# An Antibody Fv Against Primosomal Replication Protein N: A Worked Example

The target was primosomal replication protein N from *Pelistega*, a bacterial protein of the family that helps restart stalled DNA replication. The binder was an antibody Fv, made of one heavy-chain and one light-chain variable domain. Each chain is numbered sequentially along the sequence shown, not by an antibody numbering scheme.

Target sequence: MNQLNLRARVIEVKPLRFTPAGIPVQELLLEHCGESLEAGYTRKVEFTVLAVAIGEIAQQVQQVALGTEITIQGFLSSSRKNSSKLVLHIQSAQFARQVPSKVLV

Starting design: VH: DVQLQESGPGLVKPSQSLSLTCSVTGYSITSGPFWSWIRQFPGNKLEWMGYILPNDYTSFNPSLKSRFSITRDTSKNQFFLKLNSVTTEDTATYYCTRLDRETLLIYFWGQGTSVTVSS VL: DIQLTQTTSSLSASLGDRVTISCRASQDINIFLNWYQQKPDGTVKLLIYYTSNLASGVPSRFTASGSGRDYSLAISNLEQEDIATYFCQQNKVSPLTFGGGTKLEIK

The two are predicted to dock like this:
């Protein structure tokens, strides 16, 4: 079983690109900041991860504004064969269509 | 309140490295926003250069790739720009900025510092 | 990269006038267009975010609109303090990019 559920903030939306077969590919850079219980202690967890959406989901996530919090269902895979660098493959995502507006003075 | 101030040399020779400091007052750079550099070329063109996150993750404009880095010194509440192998095309006014974490809007700008790359 | 074109690089107007500054994106940016004001001394501030929302402290004589690839900023009842260069900026696709600027002068 290789399934991940992640709540993260979109900090980069890469340019839309296409496979040689013409399938859309949307790469995102995600930032997670949260807490997890580990060995009885609360641990702050912060990281960035590259995510990719391929096909129809690519068009859906293309609408996301920078800074938007999204909830992702997907799986981890290597960035290429025999690489230890992992990429989050997005299968589905939920996010607000309207951009949240919090510009503070 | 929150103030950002750039400092560094105004003149740099071609092929050398440009180093600039952004001093932040009124706000801790370890807090949640992103800290970034933007430059403005002669003729007004603005270019976003990159940012650094609270966890030291950095992201850069692909146009700058291996030449550009951002670091920080949290004990001095400062972050830094380093641009290697400069040419006259790097002549610009350099701004340090604070981006809002939730919108990535460029809300706070420093005063800017002029840098000339010339022999 | 998404290119933003402000076809008017310099604009001259009189106090009390209304002016409009245009910005066209190289592709659909779906309302993710912001406006910044750069004063003659070099200071920069956010005016408008996400097409039409005024940033805090910005006078209501500033308005903006647009969709898709085409966006505009309008300044009504021009005042002396409005002498500045105005930049559009998109935050839909990395890297973040700016228009070339429109310099407003009061004659």
């Amino acid at each position: 079983m290789n399934q991940l559920n992640l709540r993260a903030r979109v900090i980069e939306v890469k340019p839309l690109r296409f496979t040689p077969a013409g399938i859309p590919v949307q790469e995102l850079l995600l930032e997670h900041c949260g807490e997890s219980l580990e060995a009885g202690y609360t641990r702050k967890v912060e990281f960035t991860v590259l995510a990719v959406a391929i096909g129809e989901i690519a068009q859906q996530v293309q609408q996301v504004a920078l800074g938007t919090e999204i909830t992702i269902q997907g799986f981890l895979s290597s960035s290429r064969k025999n690489s230890s660098k992992l990429v989050l493959h997005i299968q589905s995502a939920q996010f607000a269509r309207q951009v949240p507006s919090k510009v503070l003075v | 309140d929150v103030q950002l101030q750039e400092s560094g040399p105004g003149l740099v020779k071609p092929s050398q490295s440009l180093s600039l400091t952004c001093s932040v007052t009124g706000y801790s750079i370890t807090s949640g926003p992103f800290w970034s550099w933007i430059r403005q070329f002669p003729g007004n063109k603005l270019e976003w250069m990159g940012y650094i996150l609270p966890n030291d993750y950095t992201s850069f404009n692909p146009s700058l790739k291996s030449r550009f880095s951002i670091t920080r010194d949290t004990s001095k509440n400062q972050f830094f720009l380093k641009l290697n192998s400069v040419t006259t095309e790097d002549t610009a006014t350099y701004y340090c900025t604070r981006l809002d974490r939730e919108t990535l809007l460029i809300y706070f700008w420093g005063q800017g510092t002029s840098v000339t790359v010339s022999s | 990269d998404i290119q933003l074109t402000q076809t008017t690089s310099s604009l001259s107007a009189s106090l009390g006038d209304r002016v409009t500054i245009s910005c066209r994106a190289s592709q659909d940016i779906n309302i993710f267009l912001n406006w910044y004001q750069q004063k003659p001394d070099g200071t920069v501030k956010l005016l408008i975010y996400y097409t039409s929302n005024l940033a805090s402290g910005v006078p209501s004589r500033f308005t903006a609109s647009g969709s898709g690839r085409d966006y505009s900023l309008a300044i009504s009842n021009l005042e002396q303090e409005d002498i500045a260069t105005y930049f559009c900026q998109q935050n839909k696709v990395s890297p973040l990019t700016f228009g070339g600027g429109t310099k407003l002068e009061i004659k």

The site combined strands and loops. On the strands, I11, E12, V13, L29, E31 and T48 of the target offered greasy patches beside acidic groups. The loops added P15, A65 and L66, along with a stretch from V99 to V105 that included the basic residue K102. In the starting design, heavy-chain F34 packed on I11, heavy-chain Y51 and S59 hydrogen-bonded to E12, and heavy-chain R101 paired with E31. Light-chain F32, Y49 and Y50 covered A65, V99 and V103.

Structures and rankings alike came from a computer model's predictions, and nothing was measured in the laboratory. Each candidate was compared with the parent sequence, meaning the best design up to that point.

## 1. Heavy-chain S59→D

The first candidate carried one CDR-H2 mutation, S59→D, and ranked far lower than the parent sequence, which stayed unchanged. The parent's heavy-chain S59 was small and neutral, and it hydrogen-bonded to target E12. The model could not place the candidate reliably, so no new contacts can be described. A likely reason is charge: aspartate would have brought a second acid towards E12.

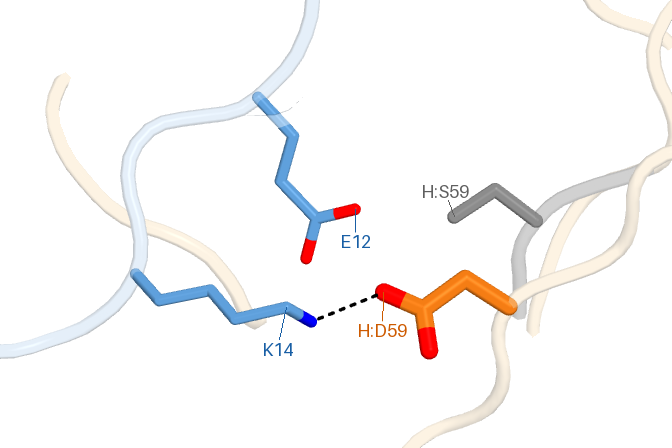
Heavy-chain S59→D, with the old side chain in gray, the new one in orange, and target residues E12 and K14 in blue. These views use one predicted model apiece and draw its polar contacts as dashes; the discussion ignores those that don't recur across predictions.

## 2. Heavy-chain E102→W and T103→Q, light-chain S94→P

This candidate joined two CDR-H3 mutations, E102→W and T103→Q, to S94→P in CDR-L3. It ranked far lower, and none of the three was kept. In the parent sequence, heavy-chain E102 formed a salt bridge with target K102, T103 lay near L66, G67 and P100, and light-chain S94 shared a backbone-to-backbone hydrogen bond with V13. Tryptophan could not have replaced the charge of E102, which may have contributed. With no dependable pose and three simultaneous changes, the blame cannot be divided.

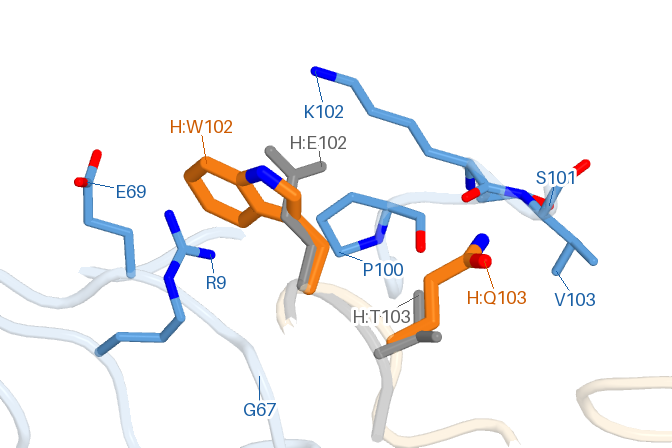
Heavy-chain E102→W and T103→Q laid onto the parent pose, with target residues R9, G67, E69, P100, S101, K102 and V103.

## 3. Light-chain Y49→S

Light-chain Y49→S, a framework mutation, was tested alone and ranked far lower, so the tyrosine remained. In the parent sequence, Y49 packed on target V103. Serine is much smaller and has no aromatic ring, so it probably could not cover that hydrophobic residue. The model offered no trustworthy placement to show what serine did instead.

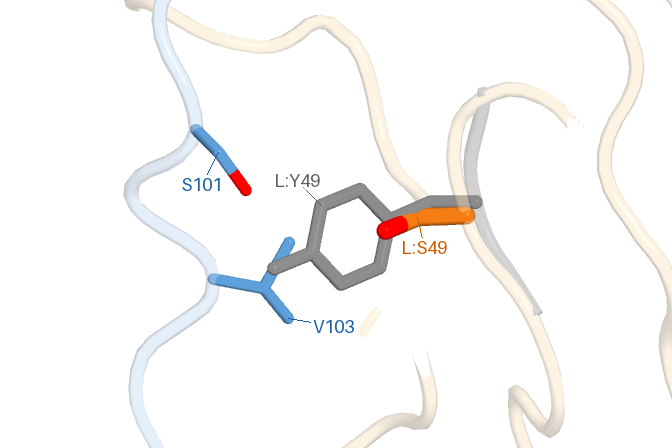
Light-chain Y49→S laid onto the parent pose, with target residues S101 and V103.

## 4. Light-chain F32→M

A single CDR-L1 mutation, F32→M, ranked higher than the parent sequence and was carried forward. Phenylalanine had packed on target A65 and V99; methionine kept A65 but gave up V99. Elsewhere, heavy-chain R101 no longer sat close to the like-charged R9. Methionine is also hydrophobic, which probably let it keep its place against A65, but the contacts do not fully explain the gain.

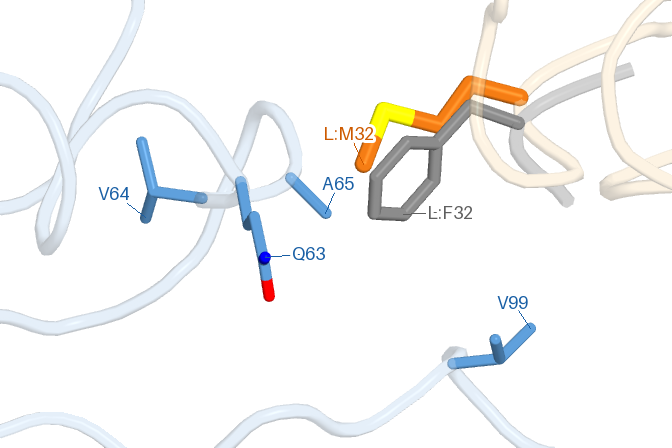
Light-chain F32→M, with target residues Q63, V64, A65 and V99.

## 5. Heavy-chain S59→D, light-chain Y49→D

Here S59→D in CDR-H2 was combined with Y49→D in the light-chain framework. The pair ranked far lower, and both were dropped. In the parent sequence, S59 still hydrogen-bonded to target E12. Light-chain Y49 now packed on K102 and V103 and hydrogen-bonded to the backbone of S101 and V103. Aspartate at 49 would have lacked the ring that did this packing, a plausible part of the loss. The pose was again too uncertain to read, and the pair does not separate the two effects.

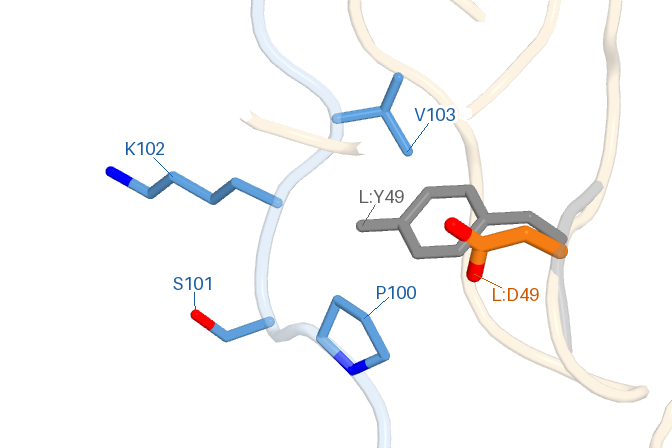
Light-chain Y49→D laid onto the parent pose, with target residues P100, S101, K102 and V103.

## 6. Heavy-chain T103→S, light-chain Y49→F

The next candidate paired T103→S in CDR-H3 with Y49→F in the light-chain framework. It ranked higher, and both mutations joined the parent sequence. Heavy-chain S103 kept its predecessor's packing on target P100. Light-chain F49 lost the hydrogen bonds to the backbone of S101 and V103, but packed on S101, K102 and V103. Nearby, heavy-chain D100 gained packing on V103, E102 on target L104, and heavy-chain L104 on I11. Keeping an aromatic ring at 49 probably preserved the packing there, though the gain belongs to the pair.

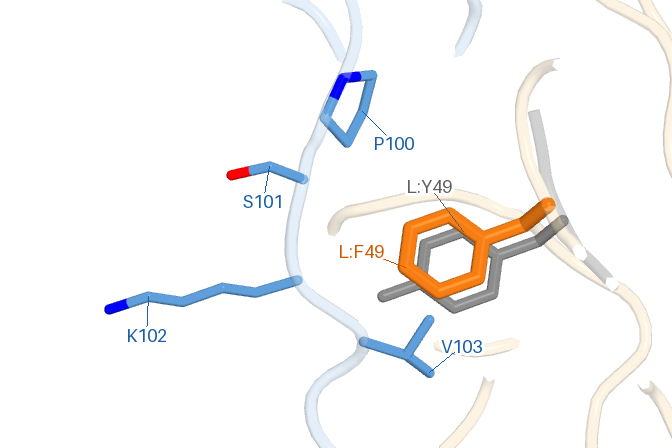
Light-chain Y49→F, with target residues P100, S101, K102 and V103.

## 7. Heavy-chain F34→R, light-chain Y50→F and N91→M

This candidate combined F34→R in CDR-H1, Y50→F in CDR-L2 and N91→M in CDR-L3. It ranked far lower, and the parent sequence stood. Heavy-chain F34 had packed on target I11 and E31; R34 kept I11, hydrogen-bonded to its backbone, and lost the packing on E31. Light-chain F50 still packed on V99 and P100, while M91 gained packing on L66. Heavy-chain Y57 lost T48, and light-chain N30 lost Q63. The loss of the ring at 34 may have mattered, but several local contacts improved, and the contacts do not account for so large a drop.

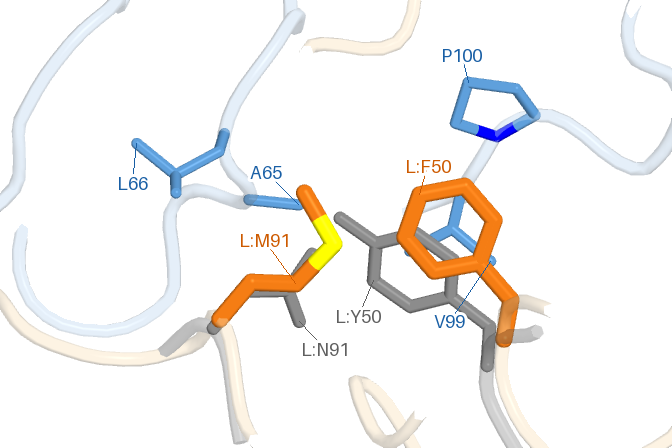
Light-chain Y50→F and N91→M, with target residues A65, L66, V99 and P100.

## 8. Heavy-chain F34→Y, L104→F and L105→V

Three heavy-chain mutations came together: F34→Y in CDR-H1, and L104→F and L105→V in CDR-H3. The candidate ranked higher, and all three were carried forward. Y34 kept the packing on target I11 and E31 and added a hydrogen bond to E31, which the polar group of tyrosine plausibly made possible. F104 covered I11, L66 and G67 as leucine had, and V105 now packed on V103. Heavy-chain Y51 exchanged its contacts with E12 for a hydrogen bond to the backbone of I11. Heavy-chain L53 gained packing on I11, and R98 a hydrogen bond to the backbone of target L104. No single mutation can claim the improvement.

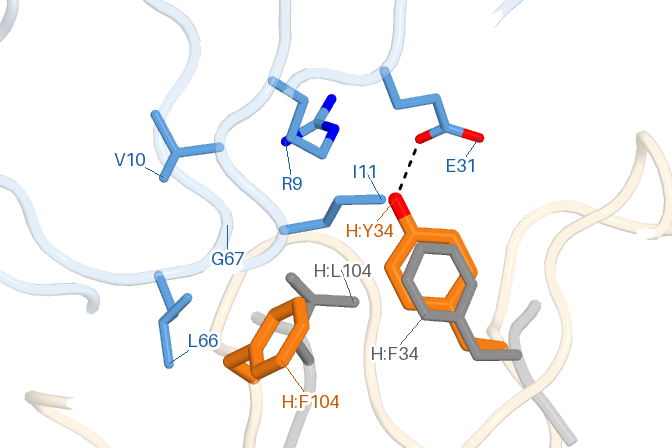
Heavy-chain L104→F and F34→Y, with target residues R9, V10, I11, E31, L66 and G67.

## 9. Heavy-chain Y34→R

Changing only CDR-H1, Y34→R ranked far lower and was not adopted. R34 formed a salt bridge with target E31, but the tyrosine's packing on I11 and E31 disappeared, as did its hydrogen bond. Heavy-chain L53 also lost its packing on both residues. Heavy-chain R101 gained a salt bridge with E46, and Y57 packed on I11. The likely lesson is that charge pairing did not make up for the missing aromatic ring.

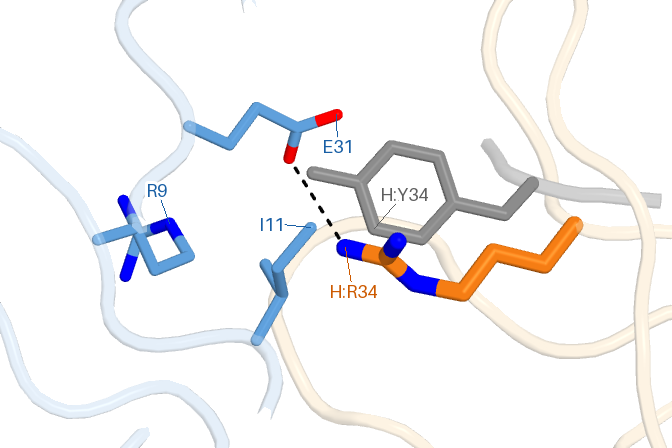
Heavy-chain Y34→R, with target residues R9, I11 and E31.

## 10. Heavy-chain Y27→R and E102→S, light-chain S94→R

Y27→R in CDR-H1, E102→S in CDR-H3 and S94→R in CDR-L3 formed the next candidate, which ranked far lower; the parent sequence was retained. Light-chain R94 gained a salt bridge with target E12 and kept the backbone-to-backbone bond with V13. It lost the serine side chain's hydrogen bond to the V13 backbone, however, and came close to K14, where like charges probably offset some of the benefit. Heavy-chain positions 27 and 102 made only marginal contacts before and after. The three effects cannot be separated.

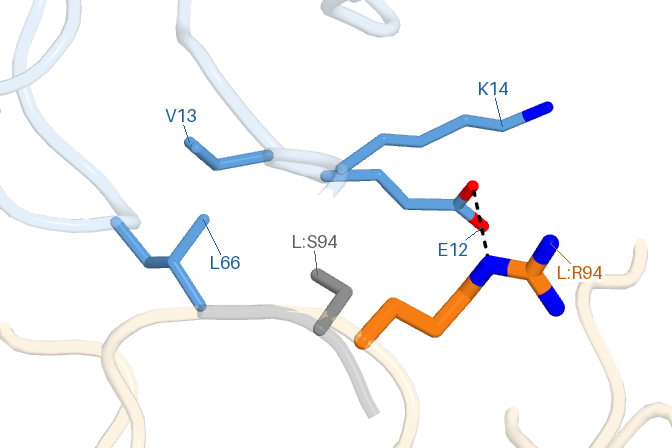
Light-chain S94→R, with target residues E12, V13, K14 and L66.

## 11. Heavy-chain Y57→H and S103→W

With Y57→H in CDR-H2 and S103→W in CDR-H3, this candidate ranked lower, and neither mutation was kept. Locally, both looked favorable: H57 still packed on target L29 and T48 and added a hydrogen bond to T48, while W103 packed on Q98 as well as P100. The losses lay elsewhere. Heavy-chain R101 lost its salt bridge with E31, R98 its bond to the backbone of target L104, and light-chain I31 its packing on V99. The bulk of tryptophan may have disturbed these neighbors, but the pair leaves that open.

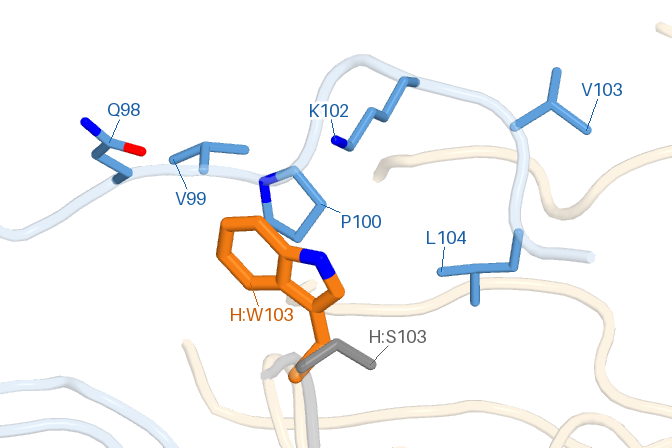
Heavy-chain S103→W, with target residues Q98, V99, P100, K102, V103 and L104.

## 12. Heavy-chain Y34→L, light-chain S94→E

Y34→L in CDR-H1 and S94→E in CDR-L3 together ranked far lower, leaving the parent sequence in place. Heavy-chain L34 held no lasting contact with the target, so the packing on I11 and E31 and the hydrogen bond to E31 were gone. Light-chain E94 still packed on E12 and kept its backbone bond with V13, but it set one acid beside another, a probable source of repulsion. How much each mutation cost is unknown.

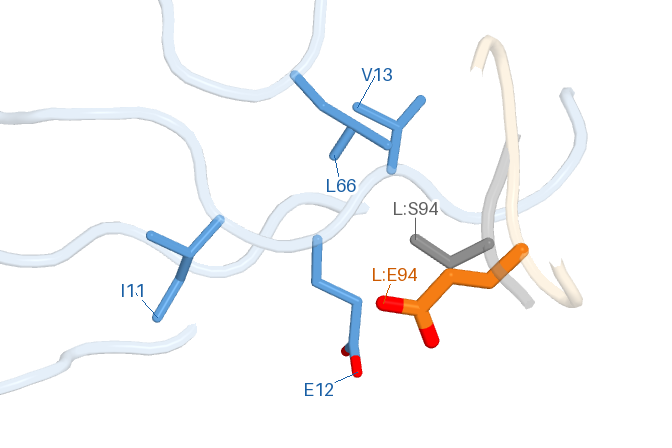
Light-chain S94→E, with target residues I11, E12, V13 and L66.

## 13. Heavy-chain Y51→H and R101→Y

This candidate changed CDR-H2 through Y51→H and CDR-H3 through R101→Y. It ranked lower, and both were set aside. H51 lost the hydrogen bond to the backbone of target I11 and found no stable replacement. Y101 still packed on R9 and escaped the like-charge approach to it, but being uncharged it could not keep arginine's salt bridge with E31. That loss may have outweighed the relief, although the change at 51 confounds the comparison.

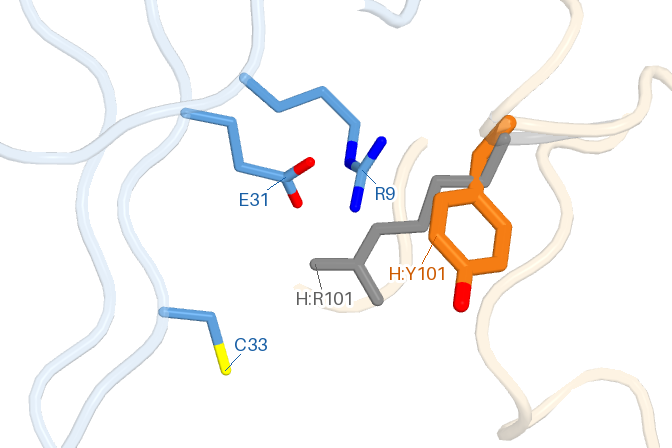
Heavy-chain R101→Y, with target residues R9, E31 and C33.

## 14. Heavy-chain Y107→D, light-chain F49→Y and V93→L

Y107→D in CDR-H3 was joined by two light-chain mutations, F49→Y in the framework and V93→L in CDR-L3. The candidate ranked far lower, and the parent sequence was unchanged. Heavy-chain D107 lost the packing on target V105, plausibly because a small charged group suits that hydrophobic residue poorly. Light-chain Y49 packed only on V103, without the phenylalanine's contacts to S101 and K102. L93 kept P15 and added V13. The drop cannot be assigned to one position.

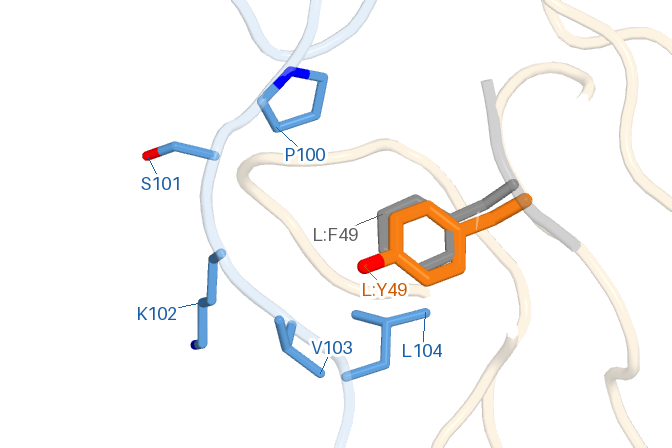
Light-chain F49→Y, with target residues P100, S101, K102, V103 and L104.

## 15. Heavy-chain S59→D, light-chain F49→Y and S56→N

The last candidate combined S59→D in CDR-H2 with light-chain F49→Y in the framework and S56→N in CDR-L2. It ranked lower, and none was adopted. Heavy-chain D59 replaced a hydrogen bond to target E12 with a like-charge approach, a likely penalty. Light-chain Y49 kept the packing on S101, K102 and V103 and added hydrogen bonds to their backbone, so its own contacts did not explain the decline. N56 lost a marginal contact with V105.

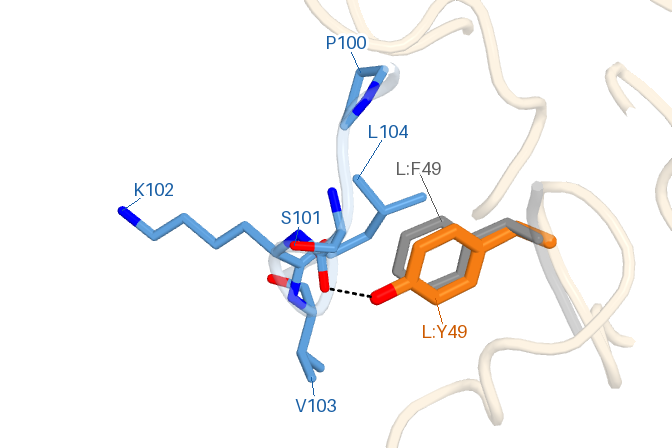
Light-chain F49→Y, with target residues P100, S101, K102, V103 and L104.

## The final design

The best design overall was the parent sequence formed at candidate 8. It carried heavy-chain F34→Y, T103→S, L104→F and L105→V, with light-chain F32→M and Y49→F, and it ranked far higher than the starting design.

Final design: VH: DVQLQESGPGLVKPSQSLSLTCSVTGYSITSGPYWSWIRQFPGNKLEWMGYILPNDYTSFNPSLKSRFSITRDTSKNQFFLKLNSVTTEDTATYYCTRLDRESFVIYFWGQGTSVTVSS VL: DIQLTQTTSSLSASLGDRVTISCRASQDINIMLNWYQQKPDGTVKLLIFYTSNLASGVPSRFTASGSGRDYSLAISNLEQEDIATYFCQQNKVSPLTFGGGTKLEIK

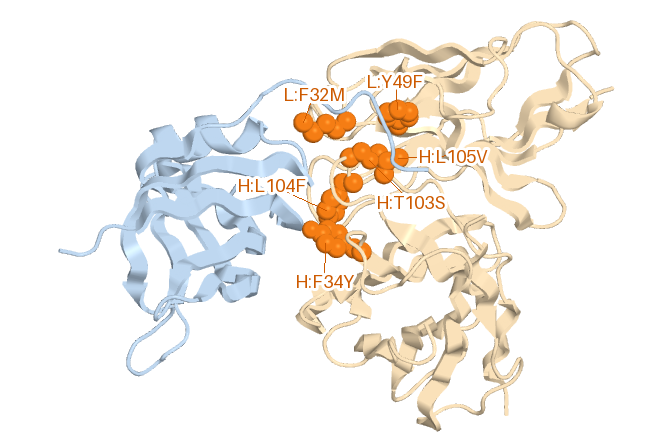
The whole final complex, with the target in pale blue, the binder in pale orange, and the side chains that differ from the start as orange spheres.

## What this target wants from a binder

The predictions favored an aromatic side chain at heavy-chain 34, against target I11 and E31. Tyrosine was present in the best design, whereas arginine alone ranked far lower despite its salt bridge with E31. Leucine also fared badly there, though alongside another mutation. At light-chain 49, a ring facing S101, K102 and V103 appeared important: serine alone ranked far lower, and aspartate did so in a pair. Phenylalanine arrived in a favorable pair, but its advantage over tyrosine was never isolated.

Near target E12, the predictions favored small, neutral side chains. Heavy-chain S59→D ranked far lower alone and never appeared in a candidate that ranked higher. Light-chain S94 did not tolerate proline, arginine or glutamate in the combinations tried, though none was tested alone. At light-chain 32, methionine against A65 was favored over phenylalanine in a direct comparison.

In CDR-H3, the best design set hydrophobic F104 against I11 and L66, V105 against V103, and Y107 against V105, while R101 paired with E31. Small S103 sat against P100. These choices are reasonable starting points rather than isolated rules, because every mutation in that loop was tested in company. The broad advice is to cover the greasy patches with well-fitted hydrophobic or aromatic groups, keep extra acids away from E12, and not to expect a new salt bridge to repay lost packing.